User: The target is a plasmid stabilization protein from Flavobacterium: MRYNFYFSPLAEKKLIQLLNYLIEEWSVKVKDNFKQILDEKLDQVSLYPYSCIKSTDFFNLYLCIVTKQTSFLYRIKNDEIEVVTVFDNRSSFKSITKEIRKYYGRI

The starting minibinder is: MSFKEAKELLKDPSKMSKEQKKDFASKLKKVAKKSKLSKSAKKKIYKLINLLKAGKEENFEEIEEIIAQLVLSGYKNIFEKALEKFAKSQ

Co-folded model of the target and the binder:
């Protein structure tokens, strides 16, 4: 059974920013290779949503490593996958948490 | 030549002269020798060095592909360092 997935507004913003960064700093070829890897990972997650690392830092989120530099966090609800955010692997836990709280709201 | 200008040349190998490709390959080799590299990254970098030295237009797509693979696998800093050295020599 394959899960449908969608990107949160935060994840979409982060992905667009990352794709533009890759084009500007490196090339369209680097961006295309990244997008291919991301699509392969999303396809794997859609088939095997529980196979990724369950985050110890974020309640009910799973971590998918896309490249050495980039990962995404996702959650599973109602047979769907929501990509919560996309982030640089060097980002701090505090920075990622702050962005998630800004978009998902919580005191 | 500025670092940004050198980076623009690397984006399109057809804009680099054969001598510029050989010079960049030399700088890349020097940086690679000083760097901690996986076995896979070593193979890719040395293949890239050989393709750059050959300077054949038929290899431009493979050059771009290897660069993309290395950048995305965590070796962008090696290219940045080699580009700095290359830019200074131009």
């Amino acid at each position: 059974m394959r899960y449908n997935f969608y990107f949160s507004p935060l994840a979409e913003k982060k992905l667009i920013q990352l794709l533009n960064y890759l084009i500007e700093e490196w090339s369209v070829k680097v961006k295309d290779n990244f997008k291919q890897i991301l699509d392969e990972k999303l396809d794997q997650v859609s088939l095997y949503p529980y196979s990724c690392i369950k985050s110890t830092d974020f309640f009910n989120l799973y971590l998918c490593i896309v490249t050495k530099q980039t990962s995404f966090l996702y959650r599973i609800k109602n047979d769907e996958i929501e990509v919560v955010t996309v982030f640089d692997n060097r980002s701090s836990f505090k920075s990622i948490t702050k962005e998630i709280r800004k978009y998902y709201g919580r005191i | 030549m500025s670092f940004k200008e050198a980076k623009e040349l690397l984006k399109d190998p057809s804009k680099m002269s054969k001598e510029q490709k050989k010079d960049f390959a030399s700088k890349l080799k020097k940086v690679a020798k000083k760097s901690k590299l996986s076995k896979s990254a070593k193979k890719k970098i040395y293949k890239l060095i050989n393709l750059l030295k050959a300077g054949k237009e038929e290899n431009f797509e493979e050059i771009e592909e290897i660069i993309a693979q290395l950048v995305l696998s965590g070796y962008k800093n090696i290219f940045e360092k080699a580009l700095e050295k290359f830019a200074k020599s131009q």

Where do they meet?

Advisor: The site is mostly helical, running from target Tyr21 to Ile37, with Thr67, Lys68 and Gln69 alongside. Binder helices 1 and 5 gather around target Trp26, and helix 1 also reaches Glu24 and Glu25. Binder helix 4 lies along target Lys29, Val30, Asn33 and Phe34. All structures and binding outcomes here are predicted, and none is measured. Each variant is built on the working design, meaning the best one so far.

User: What does p.Ala68Ile do in binder helix 4?

Advisor: Binder Ala68 rests against target Lys29, Val30 and Asn33. With isoleucine, the design is less likely to bind, by the model, and the swap is dropped. No reliable pose emerges. A branched side chain probably needs more room than the methyl group has between these helices.

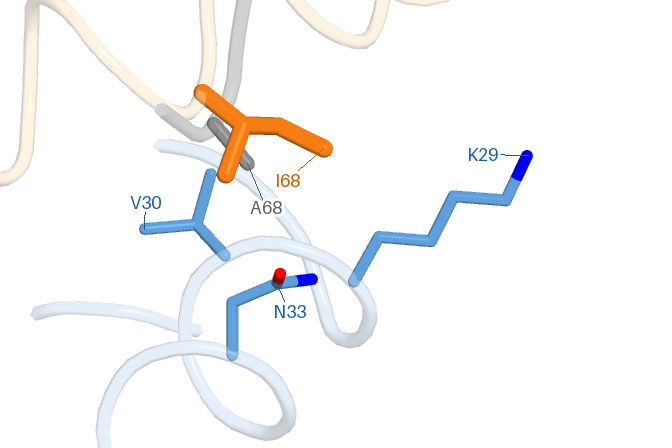
The swap p.Ala68Ile is shown with the old side chain in gray, the new one in orange, and target Lys29, Val30 and Asn33 in blue. Dashes in these pictures mark polar contacts in a single prediction; the description keeps to bonds found in a majority of the models.

User: What about p.Glu64Asp, a turn earlier?

Advisor: Binder Glu64 only grazes target Lys29. The predicted chance of binding is about the same, so the working design keeps glutamate. Aspartate settles against Lys29 and preserves the negative charge, but that contact brings no evident benefit.

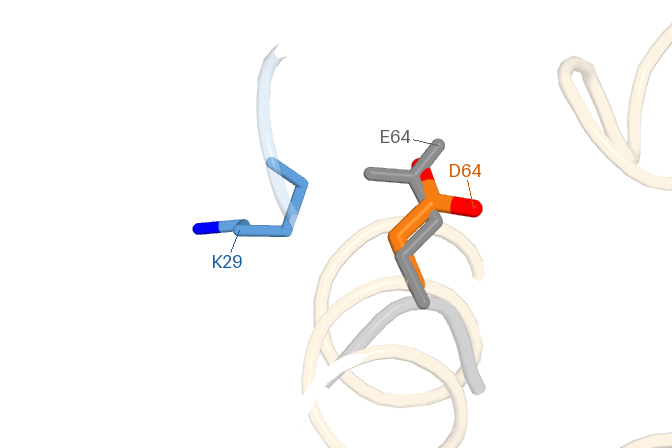
Here p.Glu64Asp appears beside target Lys29.

User: And p.Lys7Met in helix 1?

Advisor: Binder Lys7 forms a salt bridge with target Glu25, hydrogen-bonds to its backbone and leans on Trp26. The model finds this variant less likely to bind, and cannot place it with confidence. Methionine has similar reach but no charged amine, which suggests that the polar contacts matter. Lysine stays.

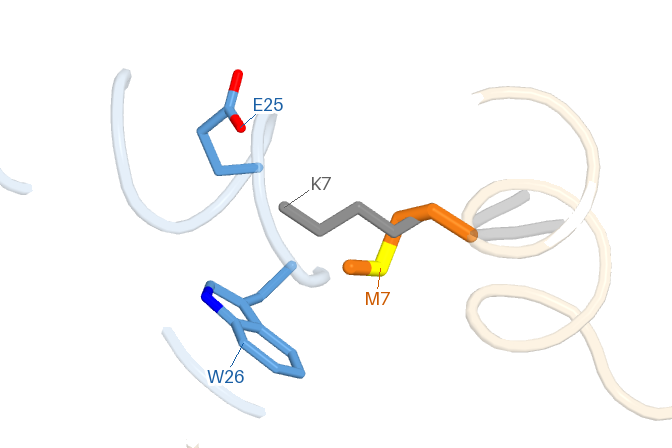
Target Glu25 and Trp26 are drawn with p.Lys7Met.

User: How do p.Glu65Val and p.Gln69Leu fare together?

Advisor: In helix 4, binder Glu65 lies against target Lys29, makes a salt bridge to it and hydrogen-bonds to Asn33, which binder Gln69 just brushes. Binding is predicted to be less likely, so neither swap is kept. The pose is uncertain. Valine cannot supply glutamate's polar contacts, a plausible cost, though the leucine may also contribute.

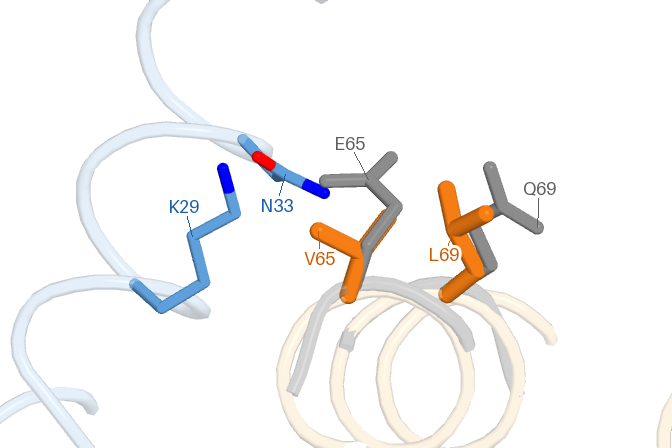
The variant with p.Glu65Val and p.Gln69Leu is laid onto the earlier pose, beside target Lys29 and Asn33.

User: What happens with p.Glu64Phe plus p.Phe79Pro?

Advisor: Binder Glu64 skims target Lys29, while binder Phe79, in helix 5, presses on Trp26. This pair is less likely to bind, by the model, and is set aside. No dependable complex is predicted. Proline removes an aromatic contact and may distort the helix, but its effect cannot be separated from that of the new phenylalanine.

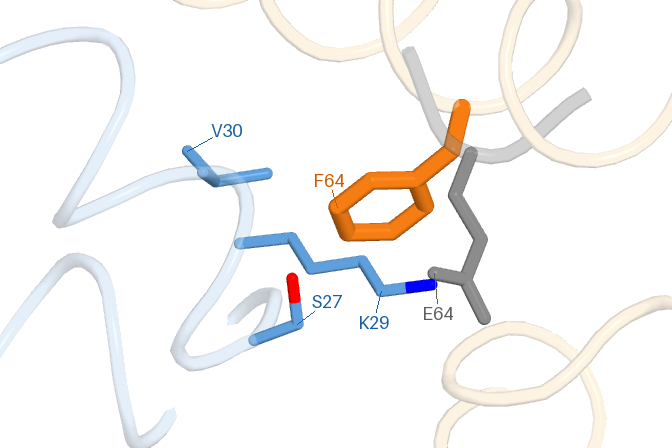
This view shows p.Glu64Phe with target Ser27, Lys29 and Val30.

User: And p.Val71Ala?

Advisor: Binder Val71, in helix 4, touches target Trp26, and its backbone hydrogen-bonds to target Gln69. Alanine makes binding less likely in the prediction, with no settled pose, so valine remains. Since alanine offers the same backbone, the likelier loss is hydrophobic contact with the tryptophan.

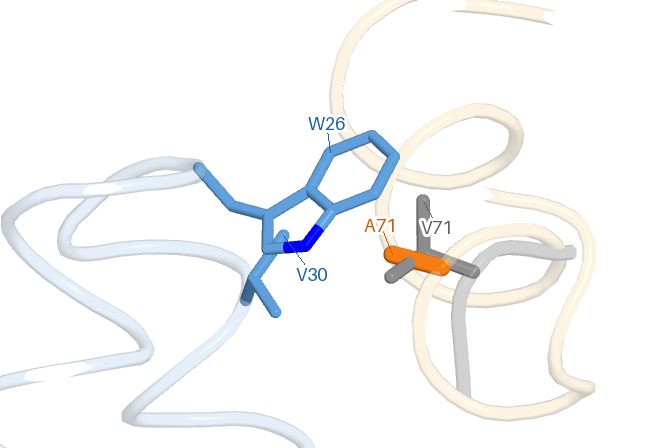
The swap p.Val71Ala is seen near target Trp26 and Val30.

User: What about p.Lys11Val with p.Glu64Trp?

Advisor: Binder Lys11, in helix 1, hydrogen-bonds to the backbone of target Glu24 and lies along Trp26. Binder Glu64 has only glancing contact with Lys29. The model rates the variant less likely to bind, and both swaps are discarded. Its placement is unresolved. Valine lacks lysine's reach and amine, and tryptophan adds bulk at the rim, so either could be responsible.

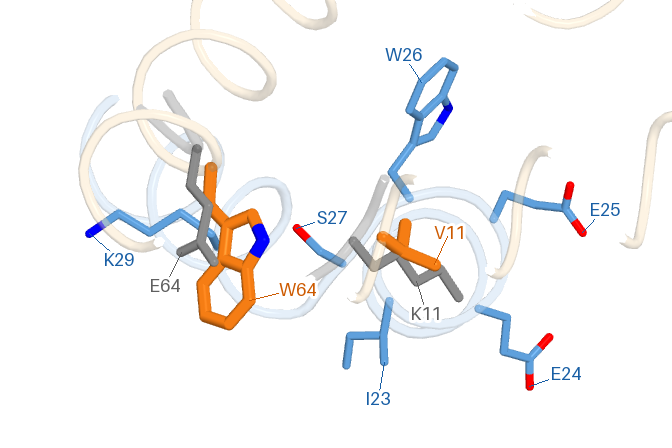
Both p.Lys11Val and p.Glu64Trp are shown, with target residues including Glu24, Trp26 and Lys29.

User: What does p.Ser73Glu do?

Advisor: Binder Ser73, at the end of helix 4, hardly reaches target Lys68. The variant is more likely to bind, by the model, and becomes the working design. Glutamate also only brushes Lys68, forming no salt bridge, so the contacts do not explain the gain.

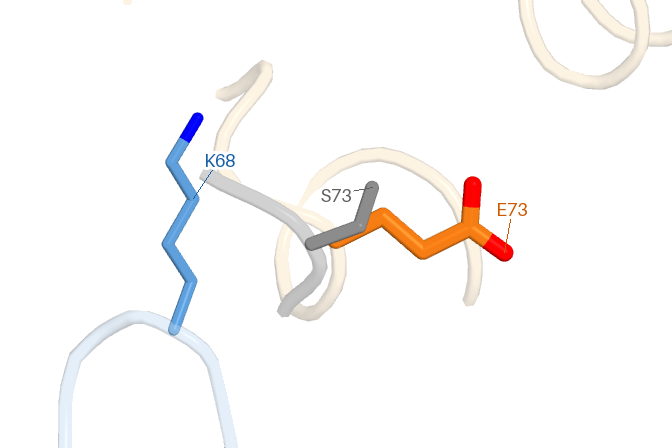
Target Lys68 is drawn beside p.Ser73Glu.

User: And its neighbor, p.Leu72Glu?

Advisor: Binder Leu72 nestles against target Val30, Asn33 and Phe34. Predicted binding becomes far less likely, and leucine stays. The variant has no trustworthy pose. This patch is largely hydrophobic, so a carboxylate would probably give up its surrounding water and get little in return.

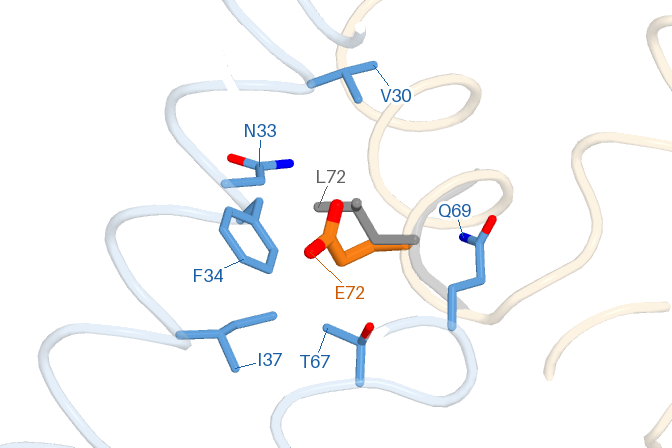
The swap p.Leu72Glu appears among target residues including Val30, Asn33, Phe34 and Ile37.

User: How about p.Lys11Leu with p.Glu65Ala?

Advisor: Binder Lys11 engages the target's Glu24 backbone and Trp26, and binder Glu65 bonds with Lys29 and Asn33. By the model, this combination is less likely to bind, so it is not kept. Leucine still meets Trp26 but loses the hydrogen bond, alanine scarcely reaches either partner, and binder Glu80 comes off Trp26. Losing polar contacts at both positions is a plausible cause, with each swap's share unknown.

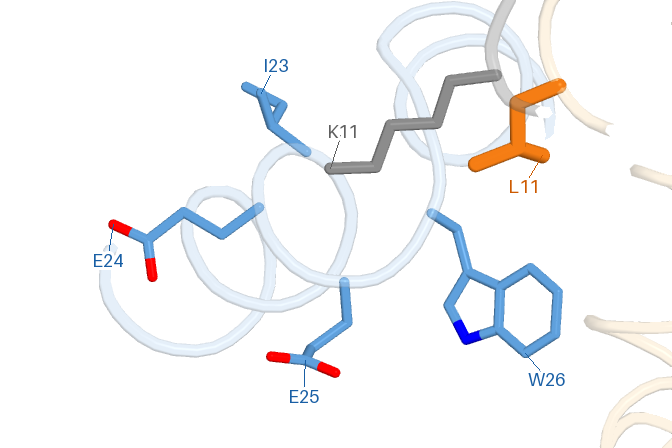
Here p.Lys11Leu is shown with target Ile23, Glu24, Glu25 and Trp26.

User: And p.Lys11Met with p.Ala68Tyr?

Advisor: Binder Lys11 has those same contacts with target Glu24 and Trp26, and binder Ala68 now sits against Lys29 and Val30. The pair is computed to be far less likely to bind and is rejected. No clear binding arrangement appears. Crowding by tyrosine would agree with the isoleucine result at position 68, although methionine also gives up a hydrogen bond.

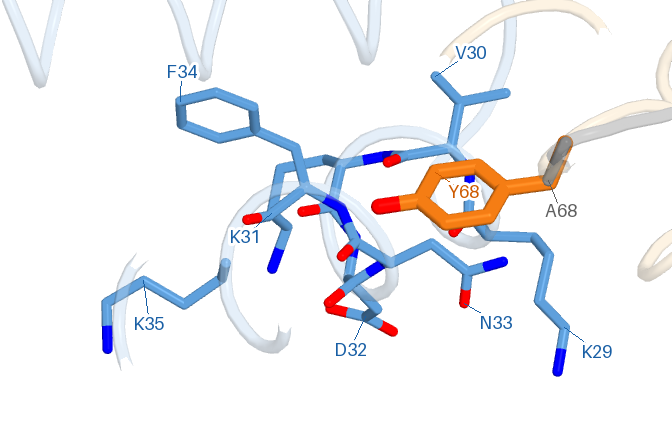
The swap p.Ala68Tyr is laid onto the earlier pose, along target Lys29 through Lys35.

User: What comes of p.Lys30Ile plus p.Lys76Pro?

Advisor: Binder Lys30, in helix 2, has no lasting target contact. Binder Lys76, at the start of helix 5, touches target Trp26 but sits near the positively charged target Arg90. The model makes this variant more likely to bind, and both swaps join the working design. Pro76 keeps the Trp26 contact, while Ile30 stays out of the interface. Proline often suits a helix's first turn and may relieve charge repulsion here, but an indirect contribution from Ile30 remains possible.

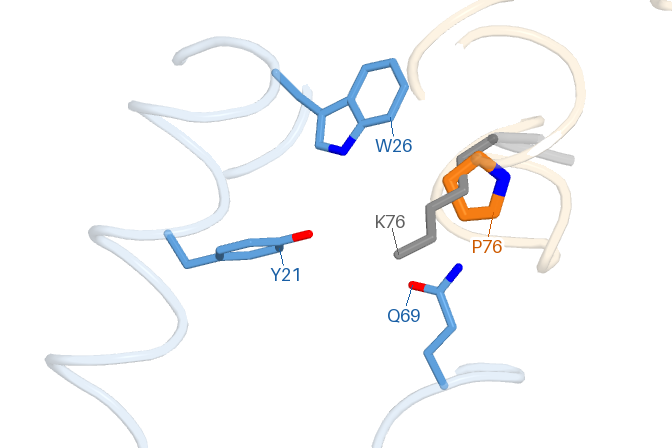
Target Tyr21, Trp26 and Gln69 are drawn around p.Lys76Pro.

User: What about p.Lys11Ser with p.Glu64Ser?

Advisor: Binder Lys11 spans the target's Glu24 backbone and Trp26, and binder Glu64 grazes Lys29. Binding is far less likely, by the model, so the working design stands. Ser11 loses the hydrogen bond and merely skims target Trp26 and Ser27, while Ser64 still grazes Lys29. The contacts point toward lost reach at position 11, though the pair does not isolate it.

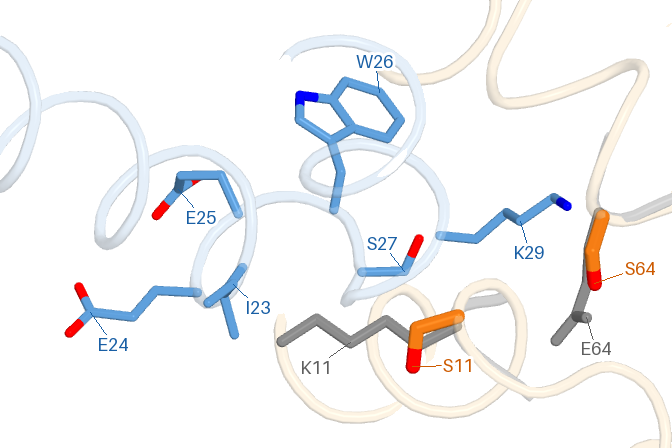
The swaps p.Lys11Ser and p.Glu64Ser appear with target residues including Glu24, Trp26, Ser27 and Lys29.

User: And p.Phe79Tyr?

Advisor: Binder Phe79 sets its ring against target Trp26. With tyrosine, the design is predicted to be far less likely to bind, and phenylalanine is retained. The new ring still meets Trp26, so the contacts leave this drop unexplained. One possibility is that the added hydroxyl is poorly accommodated in a nonpolar spot.

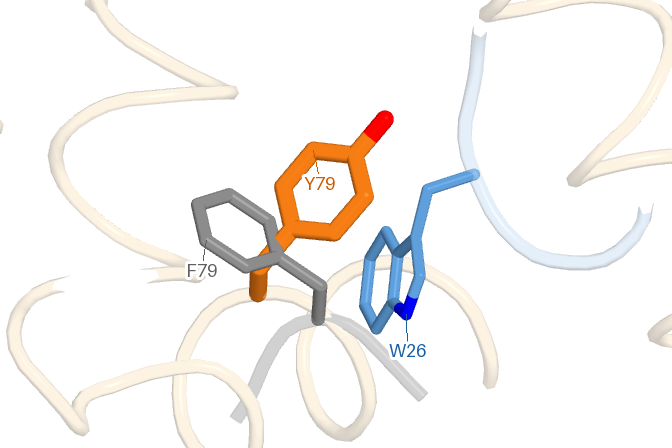
This view shows p.Phe79Tyr beside target Trp26.

User: What does p.Tyr75Leu do?

Advisor: Binder Tyr75 lies in the loop between helices 4 and 5, without consistent target contact. The variant comes out less likely to bind in the model and is dropped. Leucine makes no regular contact either, but binder Glu80 loses touch with target Trp26. The tyrosine may therefore help position helix 5.

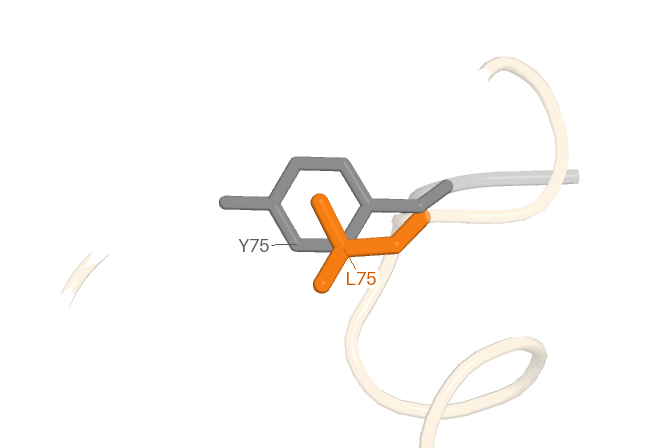
The swap p.Tyr75Leu is shown with no target residue near enough to draw.

User: How does p.Phe79Glu fare?

Advisor: Binder Phe79 again starts against target Trp26. The model judges the variant far less likely to bind and finds no convincing pose, so the swap is not adopted. Together with the tyrosine result, this suggests that the position needs a nonpolar side chain of the proper shape.

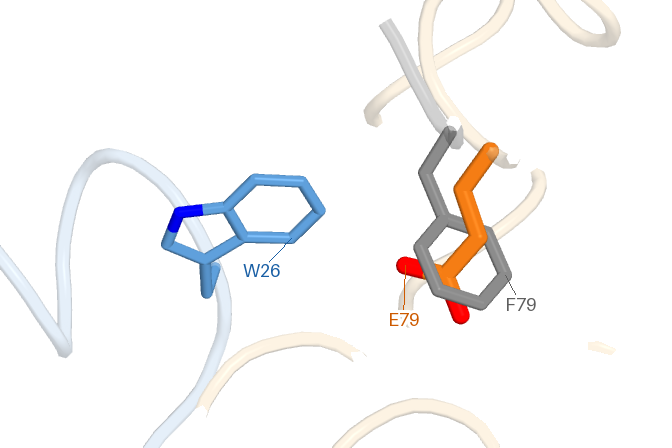
Target Trp26 is drawn with p.Phe79Glu.

User: And p.Lys7Ala?

Advisor: Binder Lys7 holds both the side chain and backbone of target Glu25 and touches Trp26. Alanine leaves the design far less likely to bind, by the model, so lysine stays. Ala7 keeps no stable target contact, although binder Ala68 picks up target Asn33. As with methionine, the missing charged amine is a likely cause.

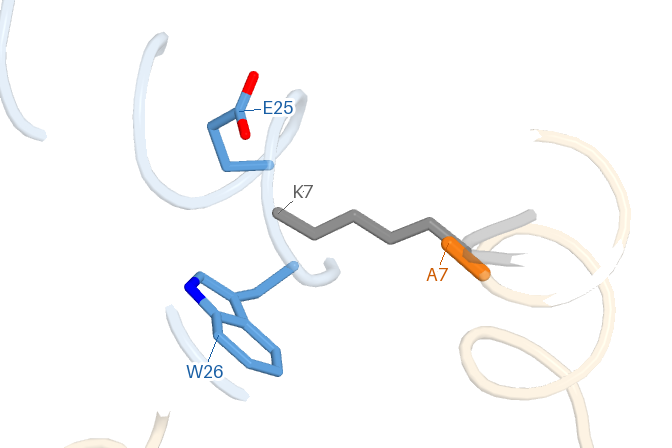
Here p.Lys7Ala appears with target Glu25 and Trp26.

User: What about p.Glu73Gly?

Advisor: Binder Glu73 makes only marginal contact with target Lys68. With glycine, binding is predicted to be more likely, and this becomes the working design. Gly73 is similarly peripheral, but binder Ala68 gains contact with target Asn33. Glycine might let the helix end settle differently, yet the contacts do not explain why both it and glutamate improve on serine.

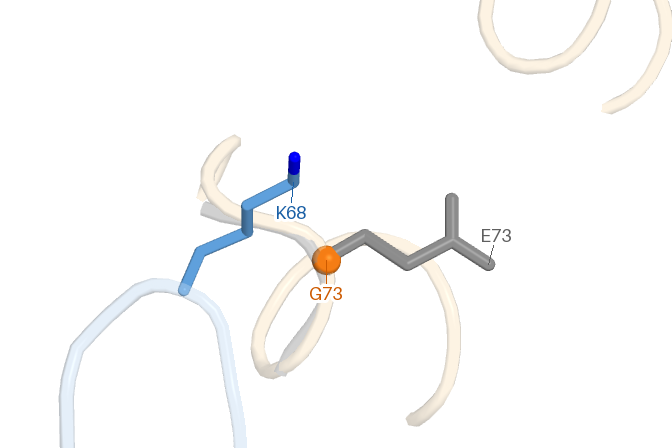
The swap p.Glu73Gly is seen beside target Lys68.

User: And p.Ile45Ala with p.Glu80Arg?

Advisor: Binder Ile45, in helix 3, has no persistent target contact, and binder Glu80, in helix 5, lies against target Trp26. This variant is more likely to bind, by the model, and both swaps are carried forward. Arg80 keeps the Trp26 contact and adds a salt bridge to target Glu25, while binder Lys7 loses its hydrogen bond to that residue's backbone. Ala45 remains outside the interface. The new charge pairing is a plausible reason, but neither swap is tested alone.

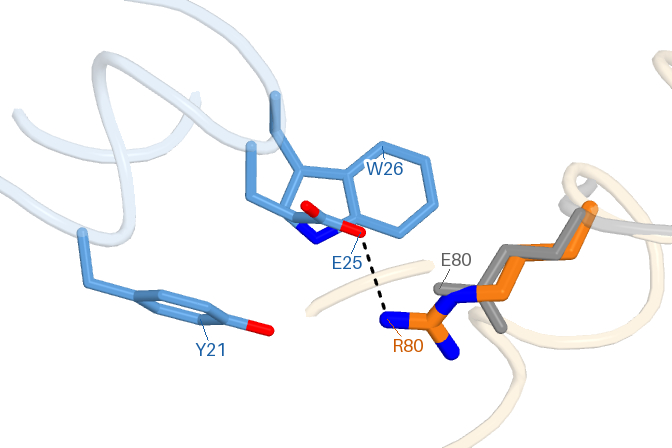
Target Tyr21, Glu25 and Trp26 are shown with p.Glu80Arg.

User: Which design is best overall?

Advisor: It is the current working design: MSFKEAKELLKDPSKMSKEQKKDFASKLKIVAKKSKLSKSAKKKAYKLINLLKAGKEENFEEIEEIIAQLVLGGYPNIFRKALEKFAKSQ

Relative to the start, it carries p.Lys30Ile, p.Ile45Ala, p.Ser73Gly, p.Lys76Pro and p.Glu80Arg. By the model, it is far more likely to bind than the starting design, and its interface is predicted with confidence.

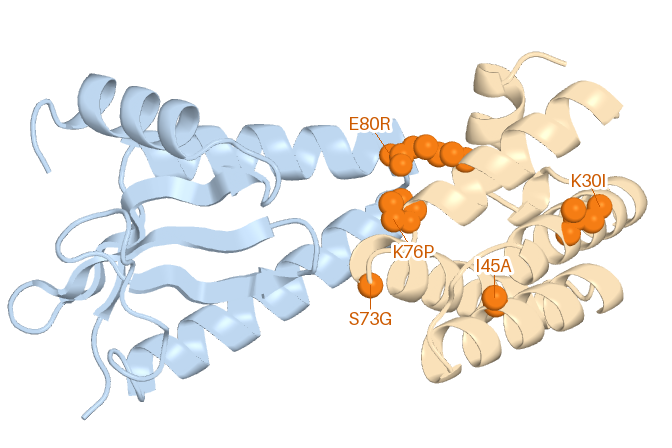
The whole final complex has the target in pale blue, the binder in pale orange, and side chains that differ from the start as orange spheres.

User: So what does this target want from a binder?

Advisor: The predictions favor surrounding target Trp26 with nonpolar surface, supplied by binder Val71, Pro76 and Phe79 and the long stems of Lys11 and Arg80. Beside it, they favor positive side chains: binder Lys7 and Arg80 pair with target Glu25, and Lys11 reaches the Glu24 backbone. Along helix 4, they favor a small residue at 68, a hydrophobic leucine at 72 against target Val30 and Phe34, and glutamate at 65 for target Lys29 and Asn33. Glycine does best of the residues tried at 73. Single swaps support the choices at binder positions 7, 68, 71, 72 and 79, whereas the evidence for 11, 65, 76 and 80 comes from pairs.

The predictions argue against adding bulk at binder position 68, trimming Val71, removing the amine of Lys7, or placing polar groups at 72 or 79, where phenylalanine does not tolerate even an added hydroxyl. They also favor keeping binder Tyr75, although it lies outside the interface.